# Design review: a nanobody against DsbA

The starting design was a 112-residue nanobody (VHH) modelled against the disulfide bond formation protein DsbA from Pseudomonadota. It sat across the target's C-terminal helix and neighbouring loops, using its framework as well as CDR2 and CDR3.

Target sequence: MASIGLLVSVRENGGEPFARSAEGPANDQSPQAGVVVRPHSPVIGPVNAPVTIIEFFDPACEACRAMHPEVKRILRENADARLVLRYTPFHGKTSVLGISILEAARQQNRFAAVLEALMDAQPAWASHGREDSAIAWEFARKAGLDVAKARAYIATGVVEKVIAVDLADAKAAKISGTPSFFVNGTPLPRLDPALLSQLVRTEVKAKR

Starting design: EVQLVESGGGLVQAGGSLRLSCVASGITDPDDPDAWYRQPPGNERDWVATILGDITVYADSVKGRFTVSRDNAKNTLYLQMNSLEPEDTATYYCWDRDNFIWGQGTLVTVSS

Computed backbone of the complex, before any changes:
């Protein structure tokens, strides 16, 4: 029984395809590189919601903390929307600390609780000039995280791979600051909670 | 069998204007948000503008100069481009998000 091998040269033949200017990018690509849901991406809200809000975020970012209550309100008001989070470590090792704790929390089904705790306590663990990892871990433990398991998980190096994927996507998406939002692929052009709410409500209406 | 055909591109001097059209044919979702993207020479595709119901949103680089609109009776998406700059030189594409299909593209060249 002969197996069907994958065609190796199916892509580019080096020449000029006819009608190249008449045809846009391939249909199997999203409209903007990097603005995708990854298997590891944390999801808040209904997994199968017809409206997806993608947020590129950094737990050490003050604007992310400030916007967080507005995003929660939008999710409460729109049962047909979900939030998908993309790690975007723009504040060096302080960001990596918060993301590592969050990714470990995801493994323990504690992501949302630990996210709330770290955002609420952000001024204490991500202050100017110096991160305070003991404070970040203390708040995560209070939110229900098994810290010993989390540290062991981080030591495997798997979190570094998750961060590398998300950072590459952020660069491909040309993310220049956090938070950055996309609603079913439409970028939020400026950080405006009312506009974000309006985009979400309009998409919810369009998907009914 | 959905097809999008852009037109209206061309060569224009800086400060000039062009109006792009994107005509949709075949079975399209009447509630789709429609969007314009552009690909500058040697660069990746950039988002330009989206019309979503009665909302229009624009990339910062074109805000105040470009206007997206739709004529549902003609199944046509428009992009009015004013105060064109050399940095606006690109192939412009329209996008149908529910069918995941691009138009053929129309080249806009803005000379200084």
């Amino acid at each position: 029984m002969a197996s069907i091998g994958l065609l190796v040269s199916v892509r580019e033949n080096g020449g000029e395809p006819f009608a190249r200017s008449a045809e846009g990018p391939a249909n199997d690509q999203s409209p903007q590189a990097g603005v995708v849901v990854r298997p590891h991406s944390p999801v808040i809200g209904p997994v199968n919601a017809p409206v997806t809000i993608i947020e590129f975020f950094d737990p050490a970012c003050e604007a992310c903390r400030a916007m967080h209550p507005e995003v929660k309100r939008i999710l409460r008001e729109n049962a047909d929307a979900r939030l998908v989070l993309r790690y975007t470590p723009f504040h060096g090792k302080t960001s990596v600390l918060g993301i590592s704790i969050l990714e470990a929390a995801r493994q323990q089904n504690r992501f949302a609780a630990v996210l709330e705790a770290l955002m609420d306590a952000q001024p204490a663990w991500a202050s100017h000039g110096r991160e305070d990892s003991a404070i970040a871990w203390e708040f995560a433990r209070k939110a229900g995280l098994d810290v010993a398991k989390a540290r062991a998980y981080i030591a495997t190096g798997v979190v570094e791979k998750v961060i590398a994927v998300d950072l590459a996507d952020a660069k491909a998406a040309k993310i220049s600051g956090t938070p950055s939002f996309f609603v079913n692929g439409t970028p939020l052009p400026r950080l405006d909670p009312a506009l974000l709410s309006q985009l979400v409500r309009t998409e919810v209406k369009a998907k009914r | 069998e959905v097809q999008l055909v852009e037109s209206g591109g061309g060569l224009v001097q800086a400060g000039g204007s062009l109006r792009l059209s994107c005509v949709a044919s075949g079975i399209t979702d009447p509630d789709d948000p429609d969007a314009w993207y552009r690909q500058p020479p040697g660069n990746e595709r950039d988002w330009v503008a989206t019309i979503l119901g009665d909302i229009t949103v624009y990339a910062d680089s074109v805000k105040g100069r470009f206007t997206v609109s739709r004529d549902n009776a003609k199944n046509t998406l428009y992009l009015q481009m004013n105060s064109l700059e050399p940095e606006d030189t690109a192939t412009y594409y329209c996008w149908d998000r529910d069918n995941f299909i691009w138009g053929q593209g129309t080249l806009v060249t803005v000379s200084s």

Residues are numbered sequentially along each chain, not by an antibody scheme. On the helix, binder I55 lay against target Q198, L199 and T202, while binder R97 and D98 formed salt bridges with target E203 and K207, respectively. Binder W47, T50 and V57 covered the target loop carrying T186, P187 and P189. Binder Y37, W95 and W102 gathered around target P31, and binder D46 paired with target K174.

All structures and changes in binding were computed, and none was checked by experiment.

## L52→S

After L52→S, the binder was predicted to hold the target far more loosely than the starting design did. Binder L52, in CDR2, had only grazed target L199, T202 and E203, and the serine mutant could not be placed reliably. Such light contacts did not explain so large a loss.

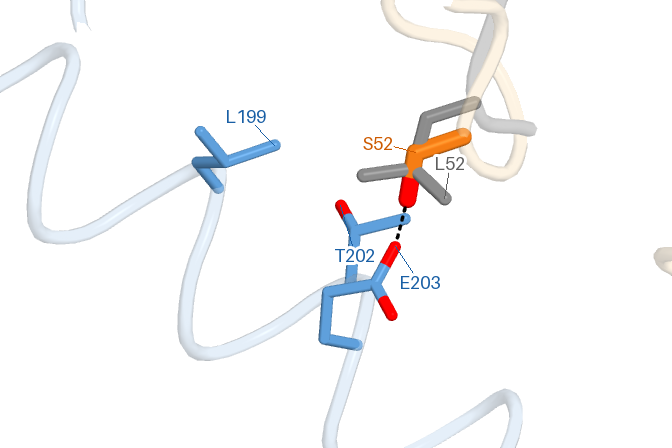
L52→S is shown near target L199, T202 and E203, with the old side chain gray, the new one orange and target residues blue. Only one of the repeated predictions is pictured each time, with dashes for its possible hydrogen bonds; the discussion ignores those that don't recur across predictions.

## R97→I

R97→I was predicted to make the binder much less potent at binding than the working design, still the starting sequence. Binder R97, in CDR3, had paired with target E203 while lying near the like charge of target K207. The mutant had no dependable pose, suggesting that the salt bridge was worth more than any relief from repulsion.

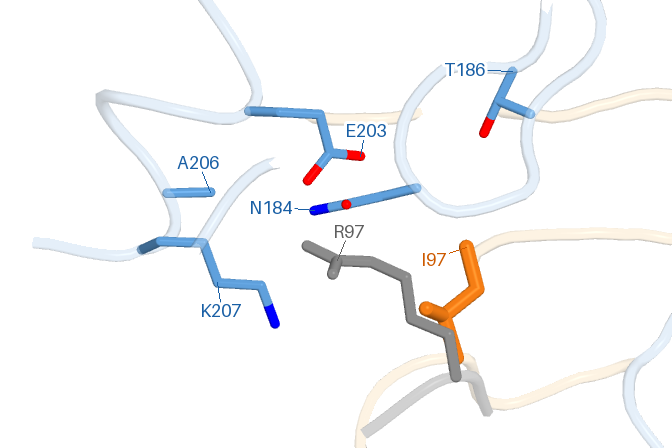
R97→I is laid onto the earlier pose beside target N184, E203 and K207.

## L52→K

The modelled interface for L52→K was likely far worse than that of the working design. Lysine might in principle have turned leucine's glancing contact with target E203 into a salt bridge, but no credible complex emerged. A nearby opposite charge was apparently not enough.

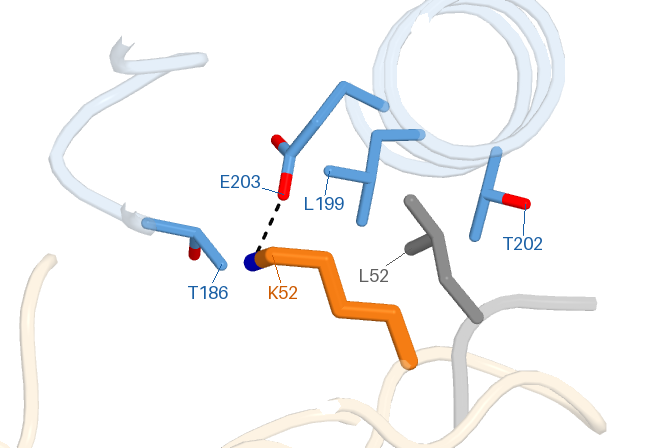
L52→K is shown with target T186, L199, T202 and E203.

## R97→Y

For R97→Y, computed binding showed a large loss relative to the working design. Tyrosine is large and can donate a hydrogen bond, but it lacks the charge that had paired arginine with target E203. That may be why this mutant found no convincing position.

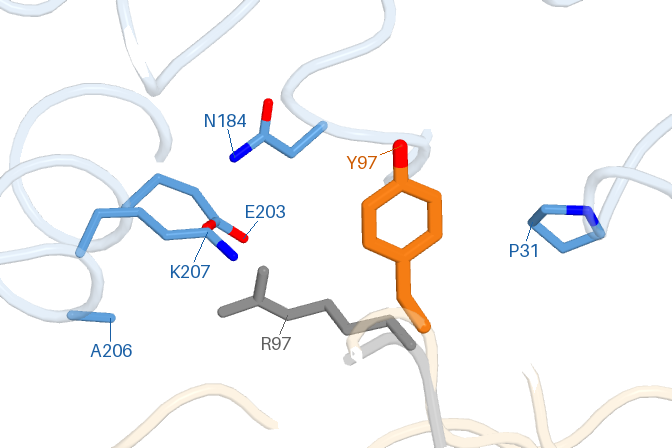
R97→Y is overlaid on the earlier pose near target P31, E203 and K207.

## I55→L

Predicted affinity rose greatly over the working design following I55→L. In CDR2, isoleucine had rested on target Q198, L199 and T202, whereas leucine kept only Q198 and L199, and the binder shifted. In the new pose, binder L52 lay against target T202 and E203, binder V57 met target L195, and binder R97 added a hydrogen bond to the backbone of target N184.

Leucine branches farther from the backbone than isoleucine, which may have let CDR2 settle better on the helix. This mutant became the working design.

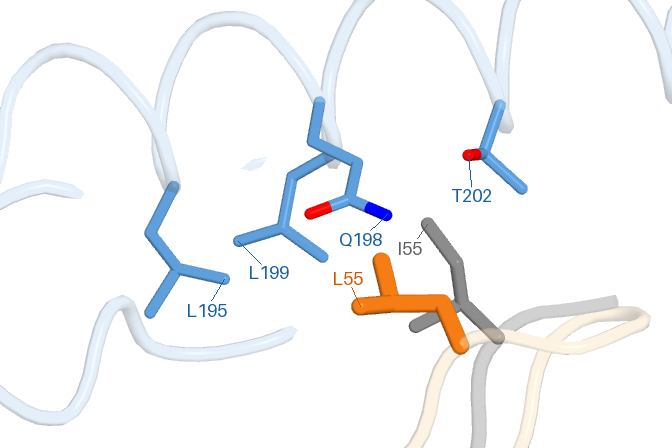
I55→L is shown against target L195, Q198, L199 and T202.

## L52→Y + Y58→F + F100→L

L52→Y + Y58→F + F100→L was modelled as a probable severe impairment. Binder L52 had leaned on target T202 and E203, binder Y58 had brushed target P189, and binder F100 had skimmed target D28 and Q29. The mutant's placement was uncertain. Tyrosine may have crowded the helix, but the effects of the three mutations could not be separated.

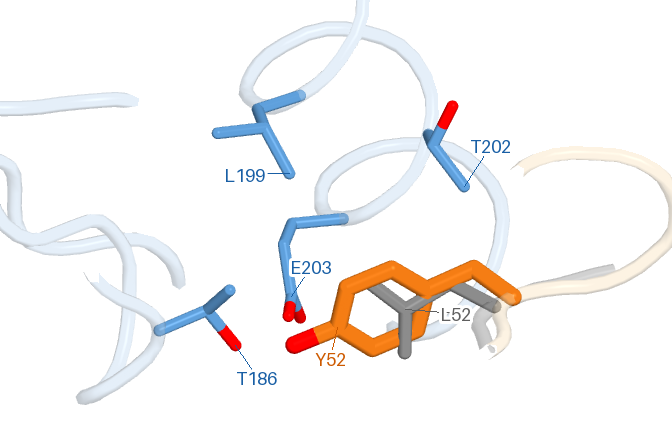
L52→Y is laid onto the earlier pose among target L199, T202 and E203.

## G53→L

With G53→L, the binder was expected to grip the target much more loosely than the working design did. Binder G53 had made no lasting target contact and the mutant had no reliable pose, so contacts offered no explanation. The CDR2 turn may have needed glycine's small size or backbone freedom.

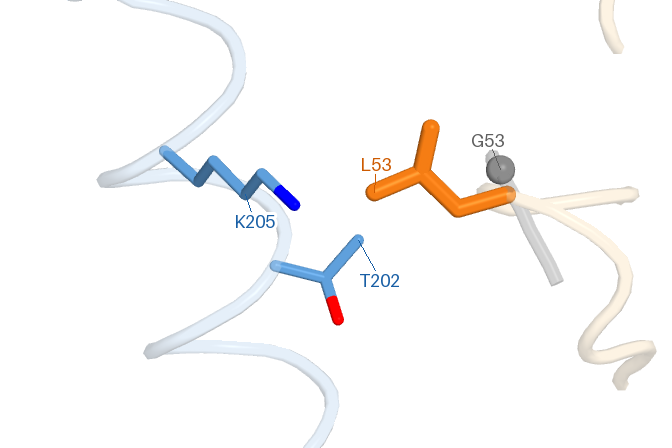
G53→L is overlaid on the earlier pose near target T202 and K205.

## V57→A + W95→Y + D98→G

V57→A + W95→Y + D98→G was predicted to leave a far weaker binder than the working design. Binder V57 had rested on target L195, binder W95 had covered target P31, and binder D98 had paired with target K207. The mutations shrank both packing residues and removed the charge, leaving no trustworthy complex. Any of them could have contributed.

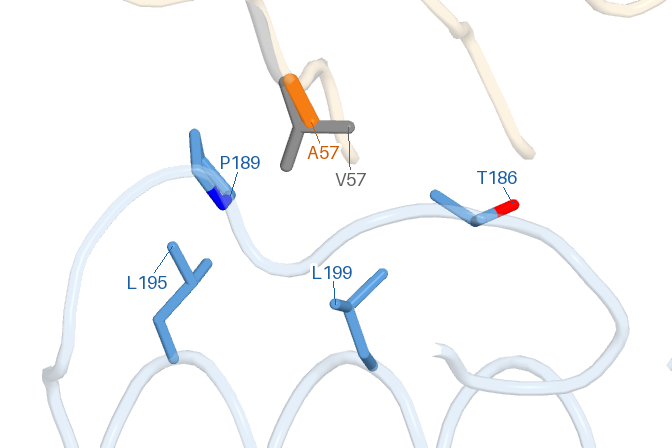
V57→A from the combined mutant is laid onto the earlier pose near target P189, L195 and L199.

## V57→A

The computed interface for V57→A alone was likely much poorer than that of the working design. Alanine lacks the methyl groups with which valine had reached target L195, and the mutant could not be positioned with confidence. This mutation was thus enough for a large loss, plausibly through weaker hydrophobic packing, though that did not show its earlier partners to be harmless.

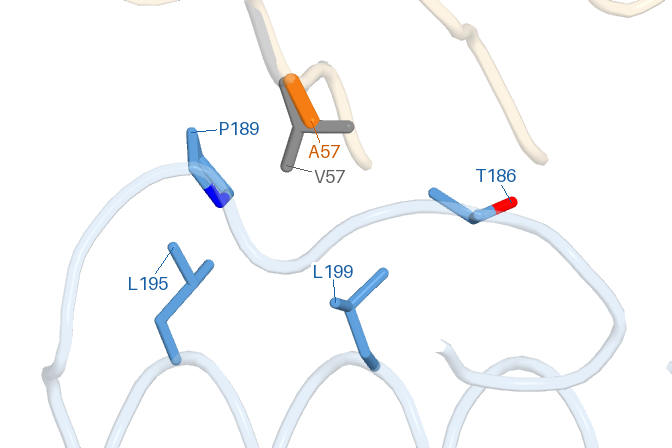
V57→A alone is overlaid on the earlier pose beside target P189, L195 and L199.

## W95→V

For W95→V, the predicted result was a large loss of binding against the working design. Tryptophan had lain against target P31, which valine hardly reached. The binder shifted, its W47 gaining packing and its T50 a hydrogen bond with target T186, but these evidently did not compensate. Proline rings pack well on aromatic faces, which a small branched side chain cannot offer.

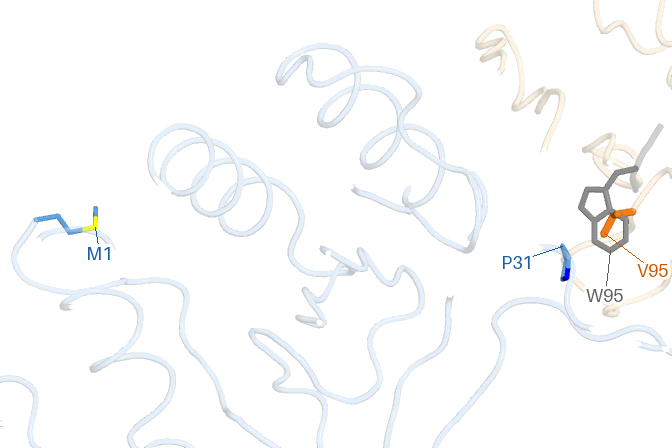
W95→V is shown with target M1 and P31.

## L55→M + V57→T + R97→K

Modelled affinity fell far below that of the working design following L55→M + V57→T + R97→K. Binder L55 and V57 had covered target L195, Q198 and L199, and binder R97 had engaged both target E203 and the target N184 backbone. No dependable pose remained.

Although each mutation looked conservative, methionine is more flexible than leucine, threonine is more polar than valine, and lysine lacks arginine's broad hydrogen-bonding group. None could be singled out.

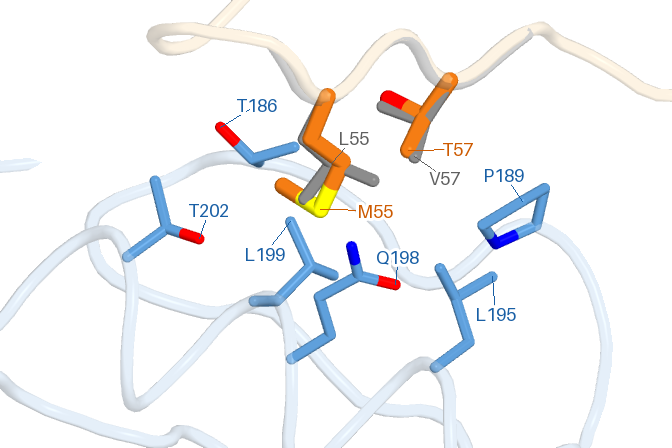
L55→M and V57→T are laid onto the earlier pose against target L195, Q198 and L199.

## L55→N

L55→N came out of the prediction as a probable major setback. Leucine had lain on target Q198 and L199, while the asparagine mutant had no clear placement. The two side chains are similar in size, so the likely cost was putting a polar amide on a largely nonpolar patch.

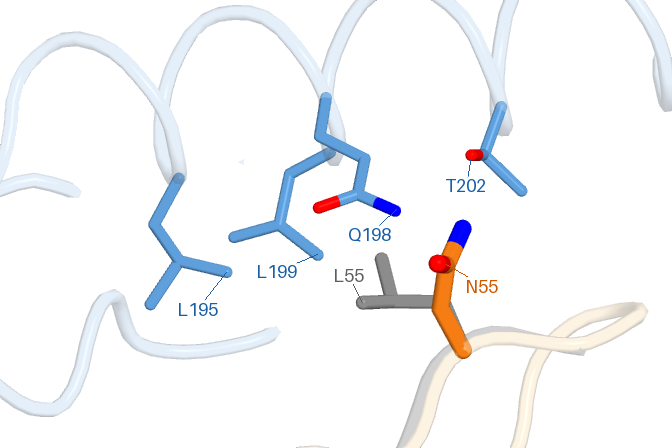
L55→N is overlaid on the earlier pose near target L195, Q198 and L199.

## D34→N + L52→S + F100→H

After D34→N + L52→S + F100→H, the binder was predicted to hold the target more tightly than the working design did. In CDR1, binder D34 had lacked a steady contact, whereas N34 lightly touched target E203. Binder S52 replaced leucine's packing with hydrogen bonds to target T202 and E203. Where phenylalanine had only skimmed the surface, binder H100 rested on target Q29 and hydrogen-bonded to its backbone. The pose shifted, and binder E44 gained a salt bridge with target K174.

L52→S alone had fared very badly in the starting design, so its effect appeared to depend on context. Binder L55, or the removal of a negative charge near target E203, may have helped serine reach its partners. No single mutation could be credited, and all three joined I55→L in the working design.

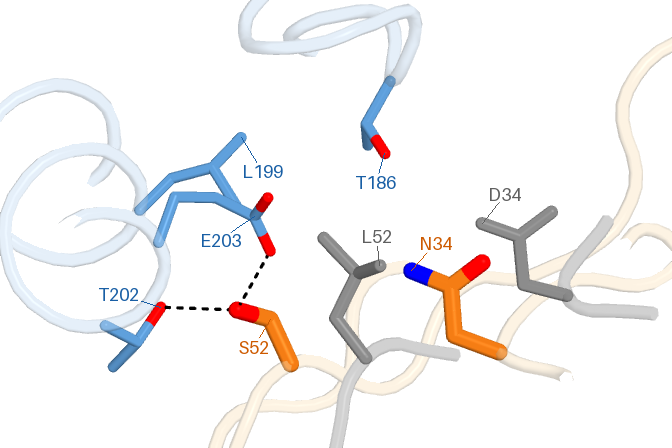
L52→S and D34→N are shown with target T186, L199, T202 and E203.

## S52→I + L55→I + R97→P

S52→I + L55→I + R97→P was expected to render binding far weaker than in the new working design. It removed the hydroxyl that had bonded to target T202 and E203, the leucine that had spanned target L195, Q198 and L199, and the salt bridge to target E203. Proline may also have distorted CDR3. No reliable complex emerged, and the individual costs were unknown.

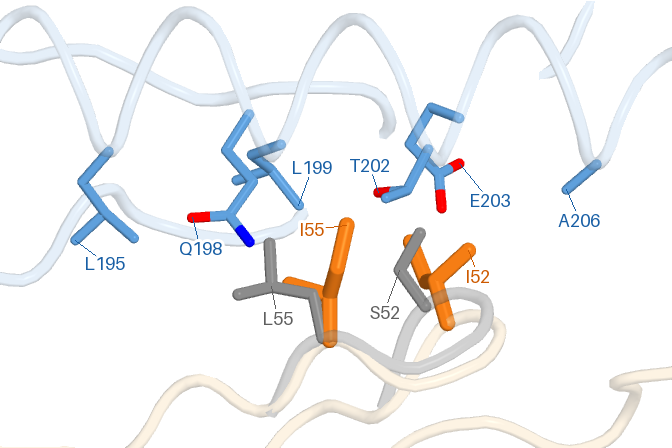
S52→I and L55→I are laid onto the earlier pose along target L195, L199, T202 and E203.

## R97→E

The predicted interface for R97→E was likely far worse than that of the working design. Arginine had both rested against target E203 and paired with its charge, while the glutamate mutant could not be placed convincingly. Attraction had presumably become repulsion, and nearby target K207 offered no apparent rescue.

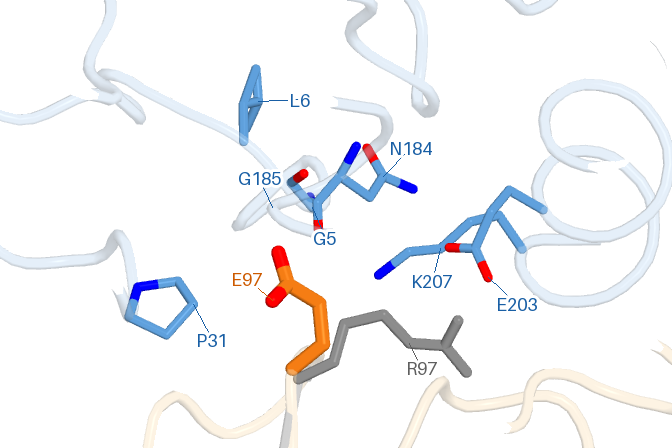
R97→E is overlaid on the earlier pose beside target N184, E203 and K207.

## T50→L

For T50→L, computed binding showed a heavy loss relative to the working design. Binder T50 had sat against target T186 and hydrogen-bonded to it, and the mutant had no well-defined pose. Leucine lacks the hydroxyl and may also have been too bulky for the site.

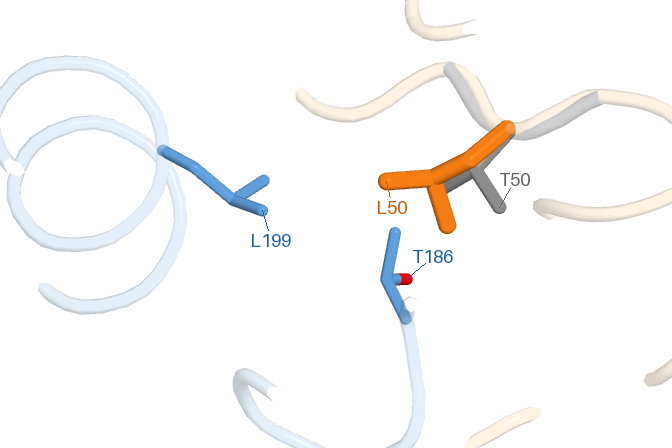
T50→L is laid onto the earlier pose near target T186 and L199.

## The resulting design and the target's preferences

The best design overall carried D34→N + L52→S + I55→L + F100→H. It was predicted to bind far better than the starting design, and its interface was modelled with confidence.

Final design: EVQLVESGGGLVQAGGSLRLSCVASGITDPDDPNAWYRQPPGNERDWVATISGDLTVYADSVKGRFTVSRDNAKNTLYLQMNSLEPEDTATYYCWDRDNHIWGQGTLVTVSS

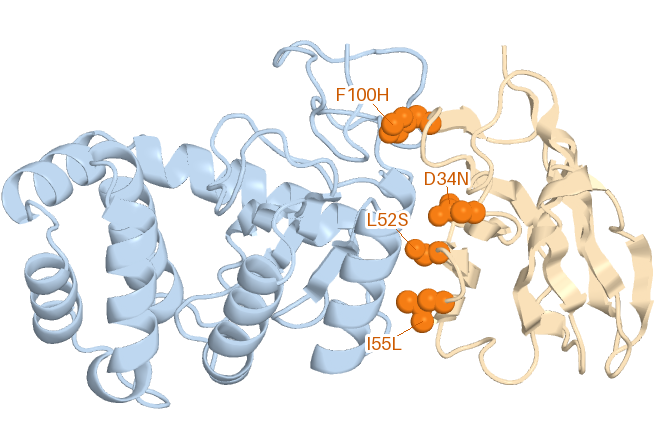
The whole final complex is shown with the target pale blue, the binder pale orange and the side chains that differ from the start as orange spheres.

On the target helix, the predictions favored nonpolar side chains at one end and polar or charged ones at the other. Leucine at binder position 55, the only individually demonstrated gain, covered target L195, Q198 and L199, with binder V57 also on target L195. Farther along, binder S52 bonded to target T202 and E203, but it was favored only alongside binder N34, L55 and H100. Every mutant that replaced binder R97, the partner of target E203, fared far worse. Binder D98 paired with target K207, though it was never varied alone.

On the target loops, the predictions favored a broad aromatic at binder position 95 against target P31, and a small hydroxyl-bearing side chain at binder position 50 against target T186. Binder H100 supplied a polar ring for target Q29. The framework contacts went untested: binder Y37 and W102 on target P31, binder W47 on target T186, P187 and P189, and binder E44 and D46 with target K174. So did the like-charge approach of binder K63 to target R190.

In the binder, the predictions argued against removing or reversing the charge at 97, shrinking 57 or 95, placing a polar amide at 55, and putting bulky leucine at 50 or 53. They also suggested that a mutation disfavored on its own can deserve another look once its neighbours or the pose have changed.